# Fitting a nanobody to a Bacteroidota ester cyclase

We start with a nanobody that has no reliably predicted position on its target, an ester cyclase from Bacteroidota. Every structure and binding effect here comes from calculation rather than experiment.

The target: MDSLATRHFYQRYIDCLNNRSLGDLDQFVSQTVIYNQNQISLKDYQEMLTQNFRDIPDLYFHVDLLLTQENEIACRLNFSCTPVTVFMGIPVHGQKVSFSEHVFYRLAGNKISEVWSLIDKDAIRDQIKGEFLF

The starting nanobody: QLQLVESGGGLVQAGGSMRLSCAASGSTFRIYAGWHRQAPGKQRELVAAIKNGEIKYDDSVKGRFTISRDNTKNTVYLQMNSLKVEDTAVYYCAKQFFSPFEGLYWGQGTQVTVSS

Numbering runs sequentially along each chain, with no antibody scheme. Each candidate is built on the best design so far, the incumbent, and judged against it.

## 1. G26N + F98V

G26N + F98V comes out ahead in the prediction and becomes the incumbent. We now have a defined complex. In CDR3, Val98 rests against the target's Tyr35, Ile40 and Met48, while Asn26 in CDR1 only grazes target Glu47. Valine may fit that hydrophobic patch better than bulky phenylalanine, but we cannot separate the changes.

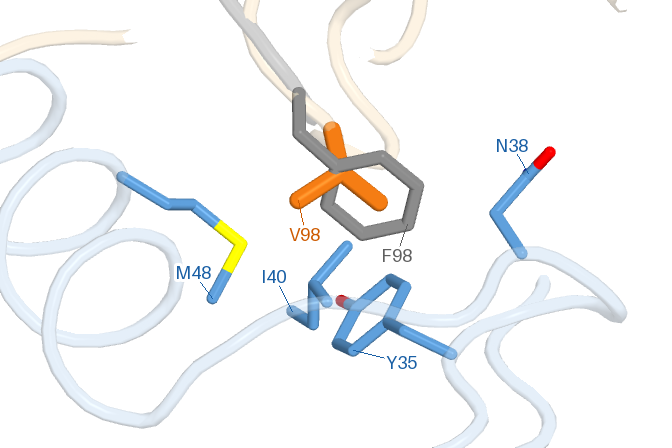
F98V, with the old side chain gray, the new one orange, and target Tyr35, Asn38, Ile40 and Met48 blue. Each close-up shows one of several predicted models, with close polar atoms joined by dashes; only those that persist from model to model count as bonds in the text.

## 2. R30T

The predicted effect of R30T is positive, so we keep it. This CDR1 position trades a salt bridge with target Asp44 for a hydrogen bond and packing against the same residue. Perhaps a short side chain costs less to hold still than a flexible arginine.

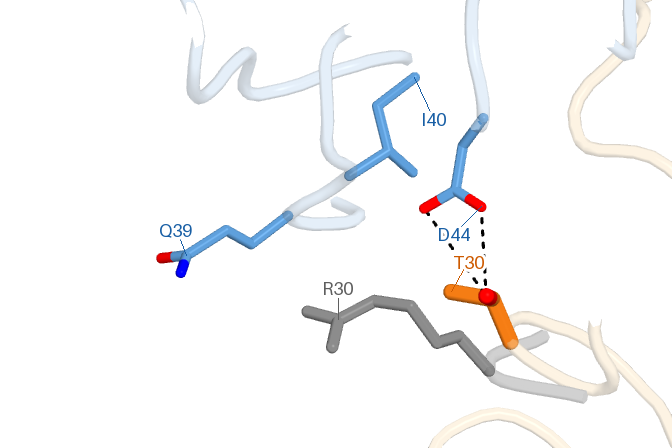
R30T beside target Gln39, Ile40 and Asp44.

## 3. F97I + V98I

F97I + V98I is predicted to destabilize the complex. The incumbent's Phe97 lies against target Glu47 and Gln51, with its Val98 on the hydrophobic patch. With two isoleucines, the nanobody's placement becomes uncertain, and either could be responsible.

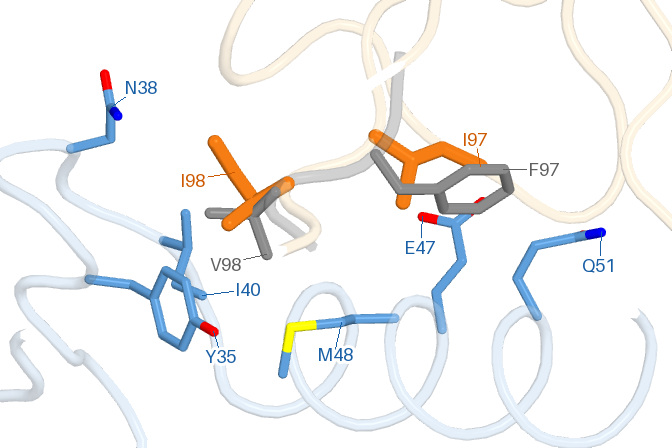
F97I + V98I near target Tyr35, Ile40, Glu47, Met48 and Gln51.

## 4. N26G + V98P + P100R

With N26G + V98P + P100R, the modelled interaction gets weaker. Beforehand, the binder's Asn26 contributes little contact, Val98 covers its patch, and Pro100 meets target Tyr35 and Ile119. Afterwards we have no dependable structure. Arginine may suit those largely nonpolar neighbours poorly, though nothing isolates it.

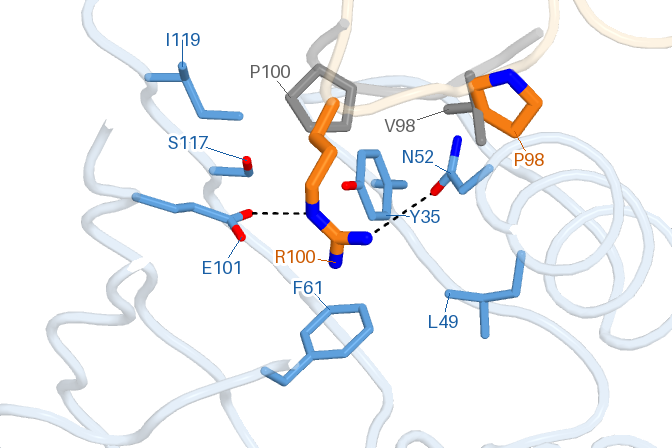
V98P + P100R with target Tyr35, Ser117 and Ile119.

## 5. Y105R

Y105R comes out behind in the prediction. Tyr105 in CDR3 leans on target Gln51 and Asp55, hydrogen-bonding to the latter. Arginine could in principle pair with that aspartate, yet no clear binding mode emerges, suggesting that the aromatic ring matters.

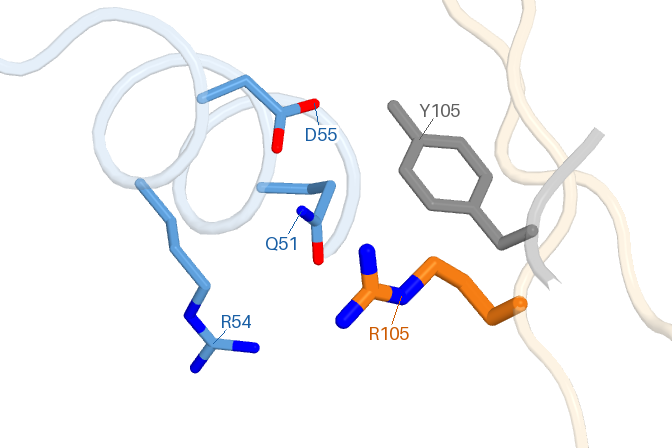
Y105R facing target Gln51, Arg54 and Asp55.

## 6. T30S

The predicted effect of T30S is about neutral, and Thr30 stays. Serine loses the packing on target Asp44 but retains the hydrogen bond, so threonine's methyl group seems dispensable.

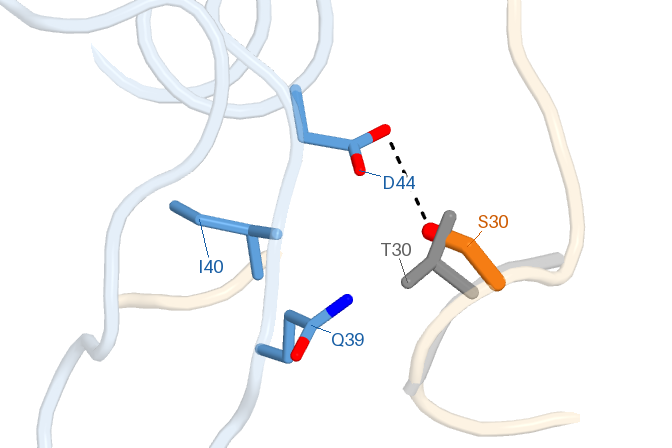
T30S next to target Gln39, Ile40 and Asp44.

## 7. I31V + V98P + S99D

I31V + V98P + S99D is predicted to stabilize the complex greatly, and all three carry forward. The binder's Pro98 keeps target Tyr35 and Ile40, exchanges Met48 for Asn38, and makes a backbone hydrogen bond to Asn36. Its neighbour Asp99 touches target Met48, as serine does, and adds Tyr35. In CDR1, the smaller Val31 eases off target Asn38.

Elsewhere, the binder's Ser27 replaces Thr28 in hydrogen-bonding to target Asp44, its Phe97 reaches target Asp44 and Met48, and its Tyr105 loses the bond to target Asp55. Proline may hold the loop in a useful shape, but it also appears in candidate 4, so context evidently counts.

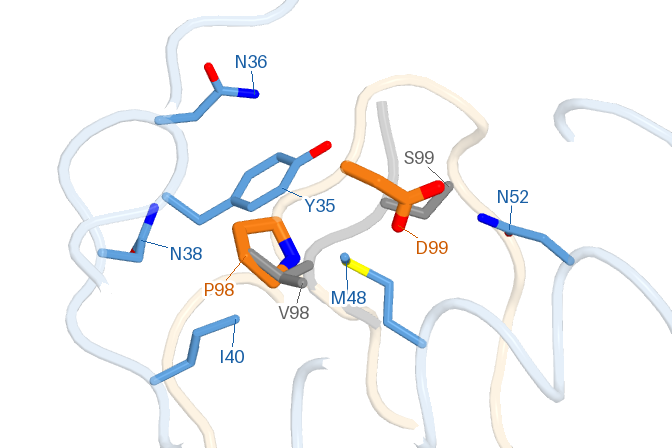
V98P + S99D among target Tyr35, Asn36, Asn38, Ile40 and Met48.

## 8. S27I

S27I comes out roughly level in the prediction, so we retain serine. Its hydrogen bond to target Asp44 gives way to packing on Glu47. The binder's Thr28 picks up bonds to that aspartate, which may compensate.

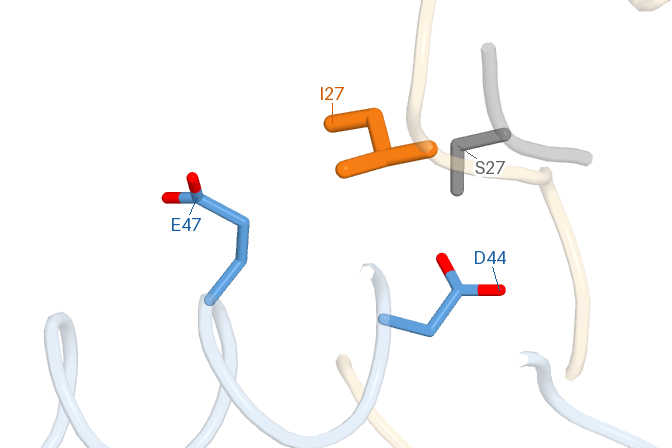
S27I alongside target Asp44 and Glu47.

## 9. E102Y

With E102Y, the modelled interaction gets much weaker. Glu102 in CDR3 forms salt bridges with target Lys121 and Arg125. Tyrosine instead packs and hydrogen-bonds with target Gln51, Asn52 and Asp55, and some contacts elsewhere slip. Notice that the new hydrogen bonds apparently cannot repay the lost charge pairing.

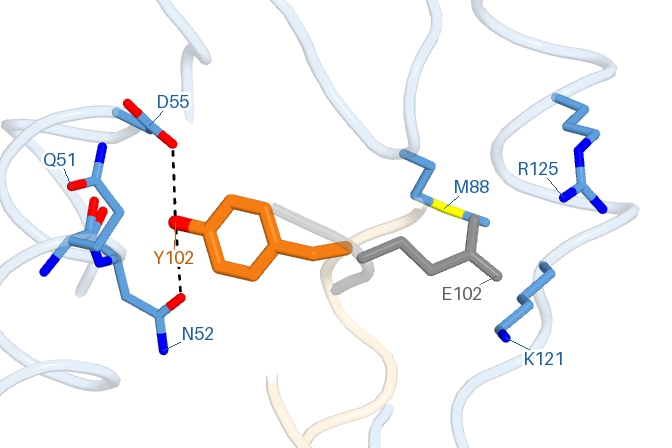
E102Y amid target Gln51, Asn52, Asp55, Lys121 and Arg125.

## 10. F97L + P98W + Y105S

The predicted effect of F97L + P98W + Y105S is strongly negative. These changes replace Phe97, lying on target Asp44, Glu47 and Met48; Pro98, seated by target Tyr35; and Tyr105, skimming target Gln51. The resulting placement is too uncertain to tell us which matters most.

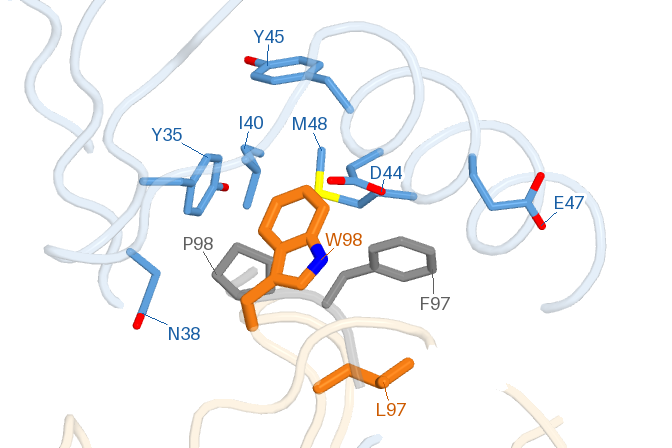
F97L + P98W near target Tyr35, Ile40, Asp44, Glu47 and Met48.

## 11. D99L

D99L falls far behind in the prediction, with no trustworthy placement. The binder's Asp99 sits against target Tyr35 and Met48, which you might expect to welcome leucine. The contacts do not explain this result.

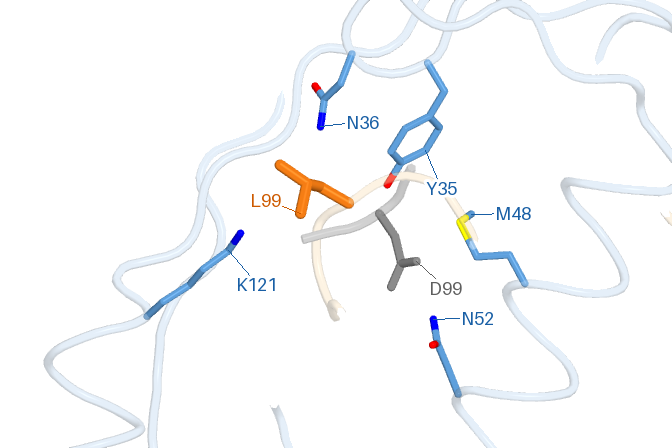
D99L with target Tyr35, Met48, Asn52 and Lys121.

## 12. E102F

E102F is predicted to destabilize the complex. Phenylalanine settles on target Asn52 and Asp55, giving up the salt bridges to Lys121 and Arg125. Both aromatic replacements lose ground, which points to the value of negative charge here.

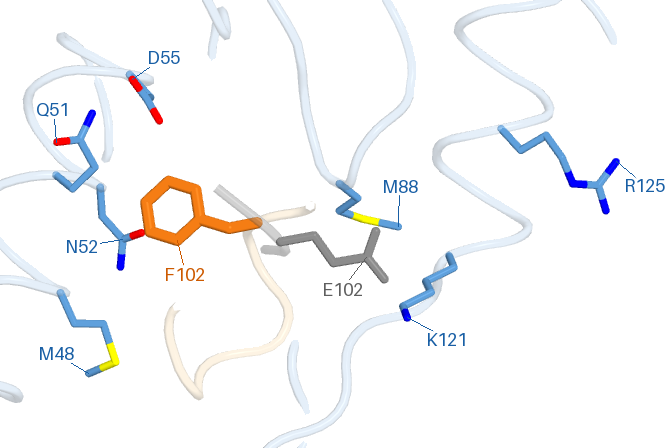
E102F among target Asn52, Asp55, Lys121 and Arg125.

## 13. P98N + G103H

P98N + G103H makes the modelled interaction far weaker. The binder's Asn98 preserves the backbone bond to target Asn36 but loses proline's packing. Its His103 packs on target Gln51 and Asp55, which glycine only brushes, and hydrogen-bonds to Asn52 and Asp55. Nearby CDR3 contacts disappear, so replacing proline, glycine or both may distort the loop.

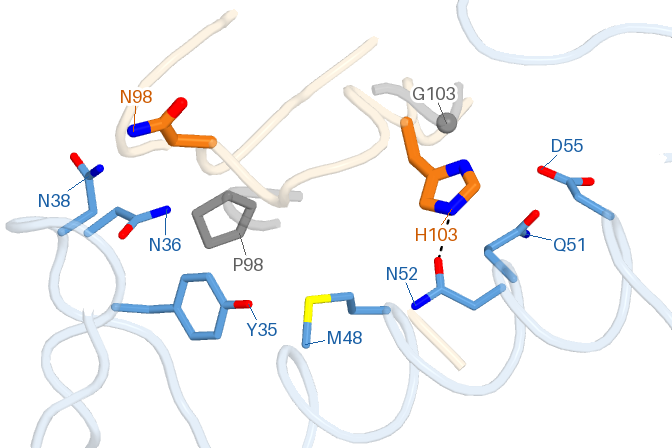
P98N + G103H beside target Tyr35, Asn36, Gln51, Asn52 and Asp55.

## 14. K95R + D99S + P100R

For K95R + D99S + P100R, the predicted effect is sharply negative. The incumbent's Lys95 has no lasting target contact, whereas its Asp99 meets target Tyr35 and Met48, and its Pro100 meets target Ser117 and Ile119. As in candidate 4, no convincing complex emerges. The shared P100R is a suspect, but is not tested alone.

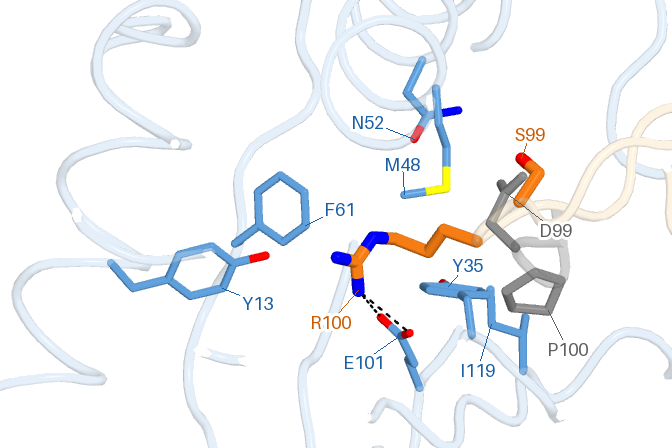
D99S + P100R with target Tyr35, Met48 and Ile119.

## 15. N26F

With N26F, the modelled interaction gets stronger, giving us a new incumbent. Asparagine scarcely reaches target Asp44, while phenylalanine lies across helical Lys43, Asp44 and Glu47. The binder's framework Leu2 and CDR3 Tyr105 also engage that glutamate. Charged side chains have nonpolar stems, which probably give the ring its resting place.

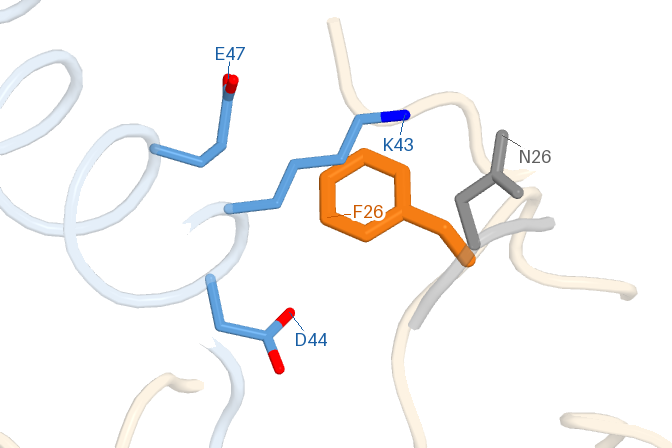
N26F against target Lys43, Asp44 and Glu47.

## 16. F26E + P98W + Y105L

F26E + P98W + Y105L comes out far behind in the prediction. The binder's Glu26 forms a salt bridge with target Lys43 but approaches the like-charged Glu47. Its Trp98 leaves target Tyr35 and reaches Asp44 and Met48, while its Leu105 loses tyrosine's hold on target Glu47. Repulsion, bulk and lost contacts could each contribute.

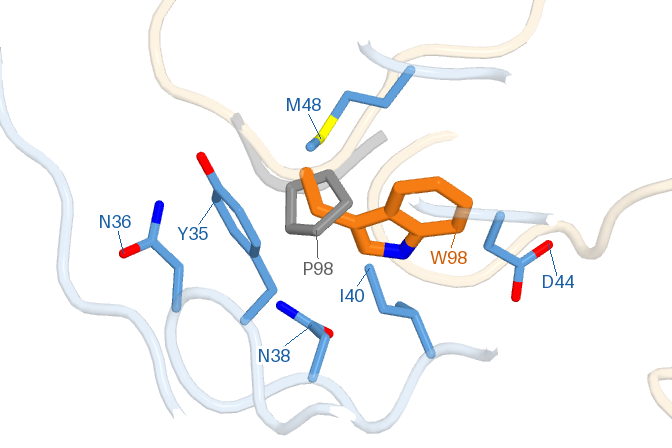
P98W among target Tyr35, Asn38, Ile40, Asp44 and Met48.

## 17. P98I

P98I is predicted to destabilize the complex severely. Isoleucine keeps proline's packing partners and adds target Met48, but loses the backbone bond to Asn36. The nanobody shifts, taking its Phe26 off target Lys43 and Asp44. This single change suggests that proline supplies a geometry that hydrophobicity cannot replace.

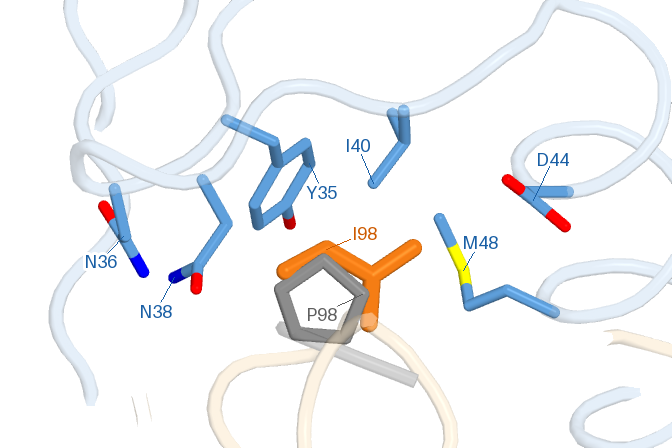
P98I near target Tyr35, Asn36, Asn38, Ile40 and Met48.

## 18. V31N

V31N leaves the modelled interaction essentially unchanged, and valine stays. Both side chains rest on target Asn38, so this CDR1 position appears to tolerate polarity.

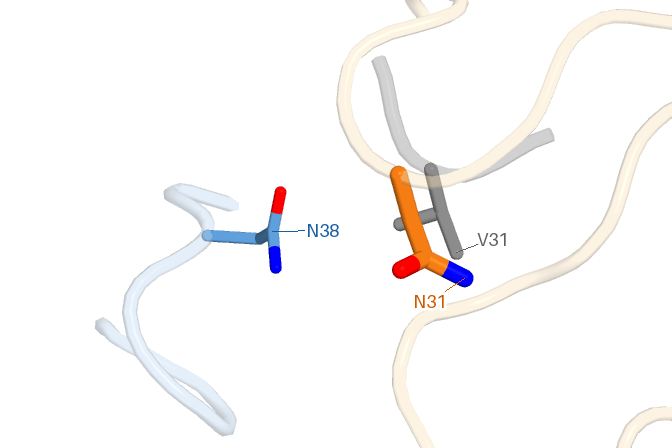
V31N beside target Asn38.

## What this target wants

Our best design is candidate 15, far ahead of the start in the prediction, with a confidently modelled interface. It carries G26F + R30T + I31V + F98P + S99D.

Its sequence: QLQLVESGGGLVQAGGSMRLSCAASFSTFTVYAGWHRQAPGKQRELVAAIKNGEIKYDDSVKGRFTISRDNTKNTVYLQMNSLKVEDTAVYYCAKQFPDPFEGLYWGQGTQVTVSS

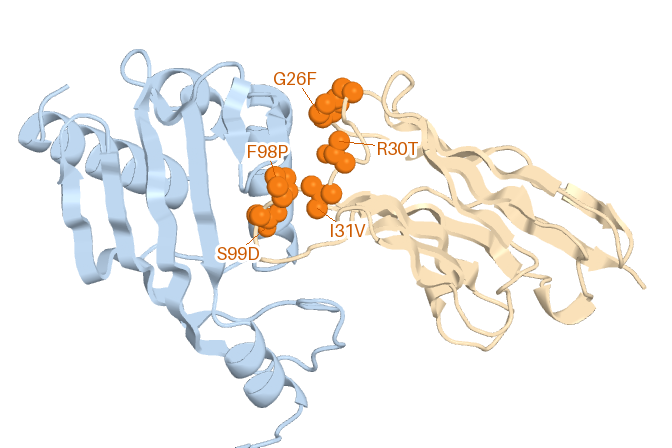
The final complex, target pale blue and binder pale orange, with side chains that differ from the start as orange spheres.

The predictions favor an interface carried by CDR3. Single changes support proline at 98 against the target's Tyr35 region, aspartate at 99, glutamate at 102 facing target Lys121 and Arg125, and tyrosine at 105. The binder's Phe97 and Pro100 supply packing, though they change only in combinations. Its Phe101, never varied, nestles among target Asn52, Ile56, Leu59, Phe87, Phe99 and Ile119.

In CDR1, the predictions favor phenylalanine at 26 on the target helix and a small hydroxyl side chain at 30, with some freedom at 27 and 31. They disfavor aromatics at 102, leucine at 99, arginine at 105, and giving up proline at 98, even for a side chain that touches more of the target.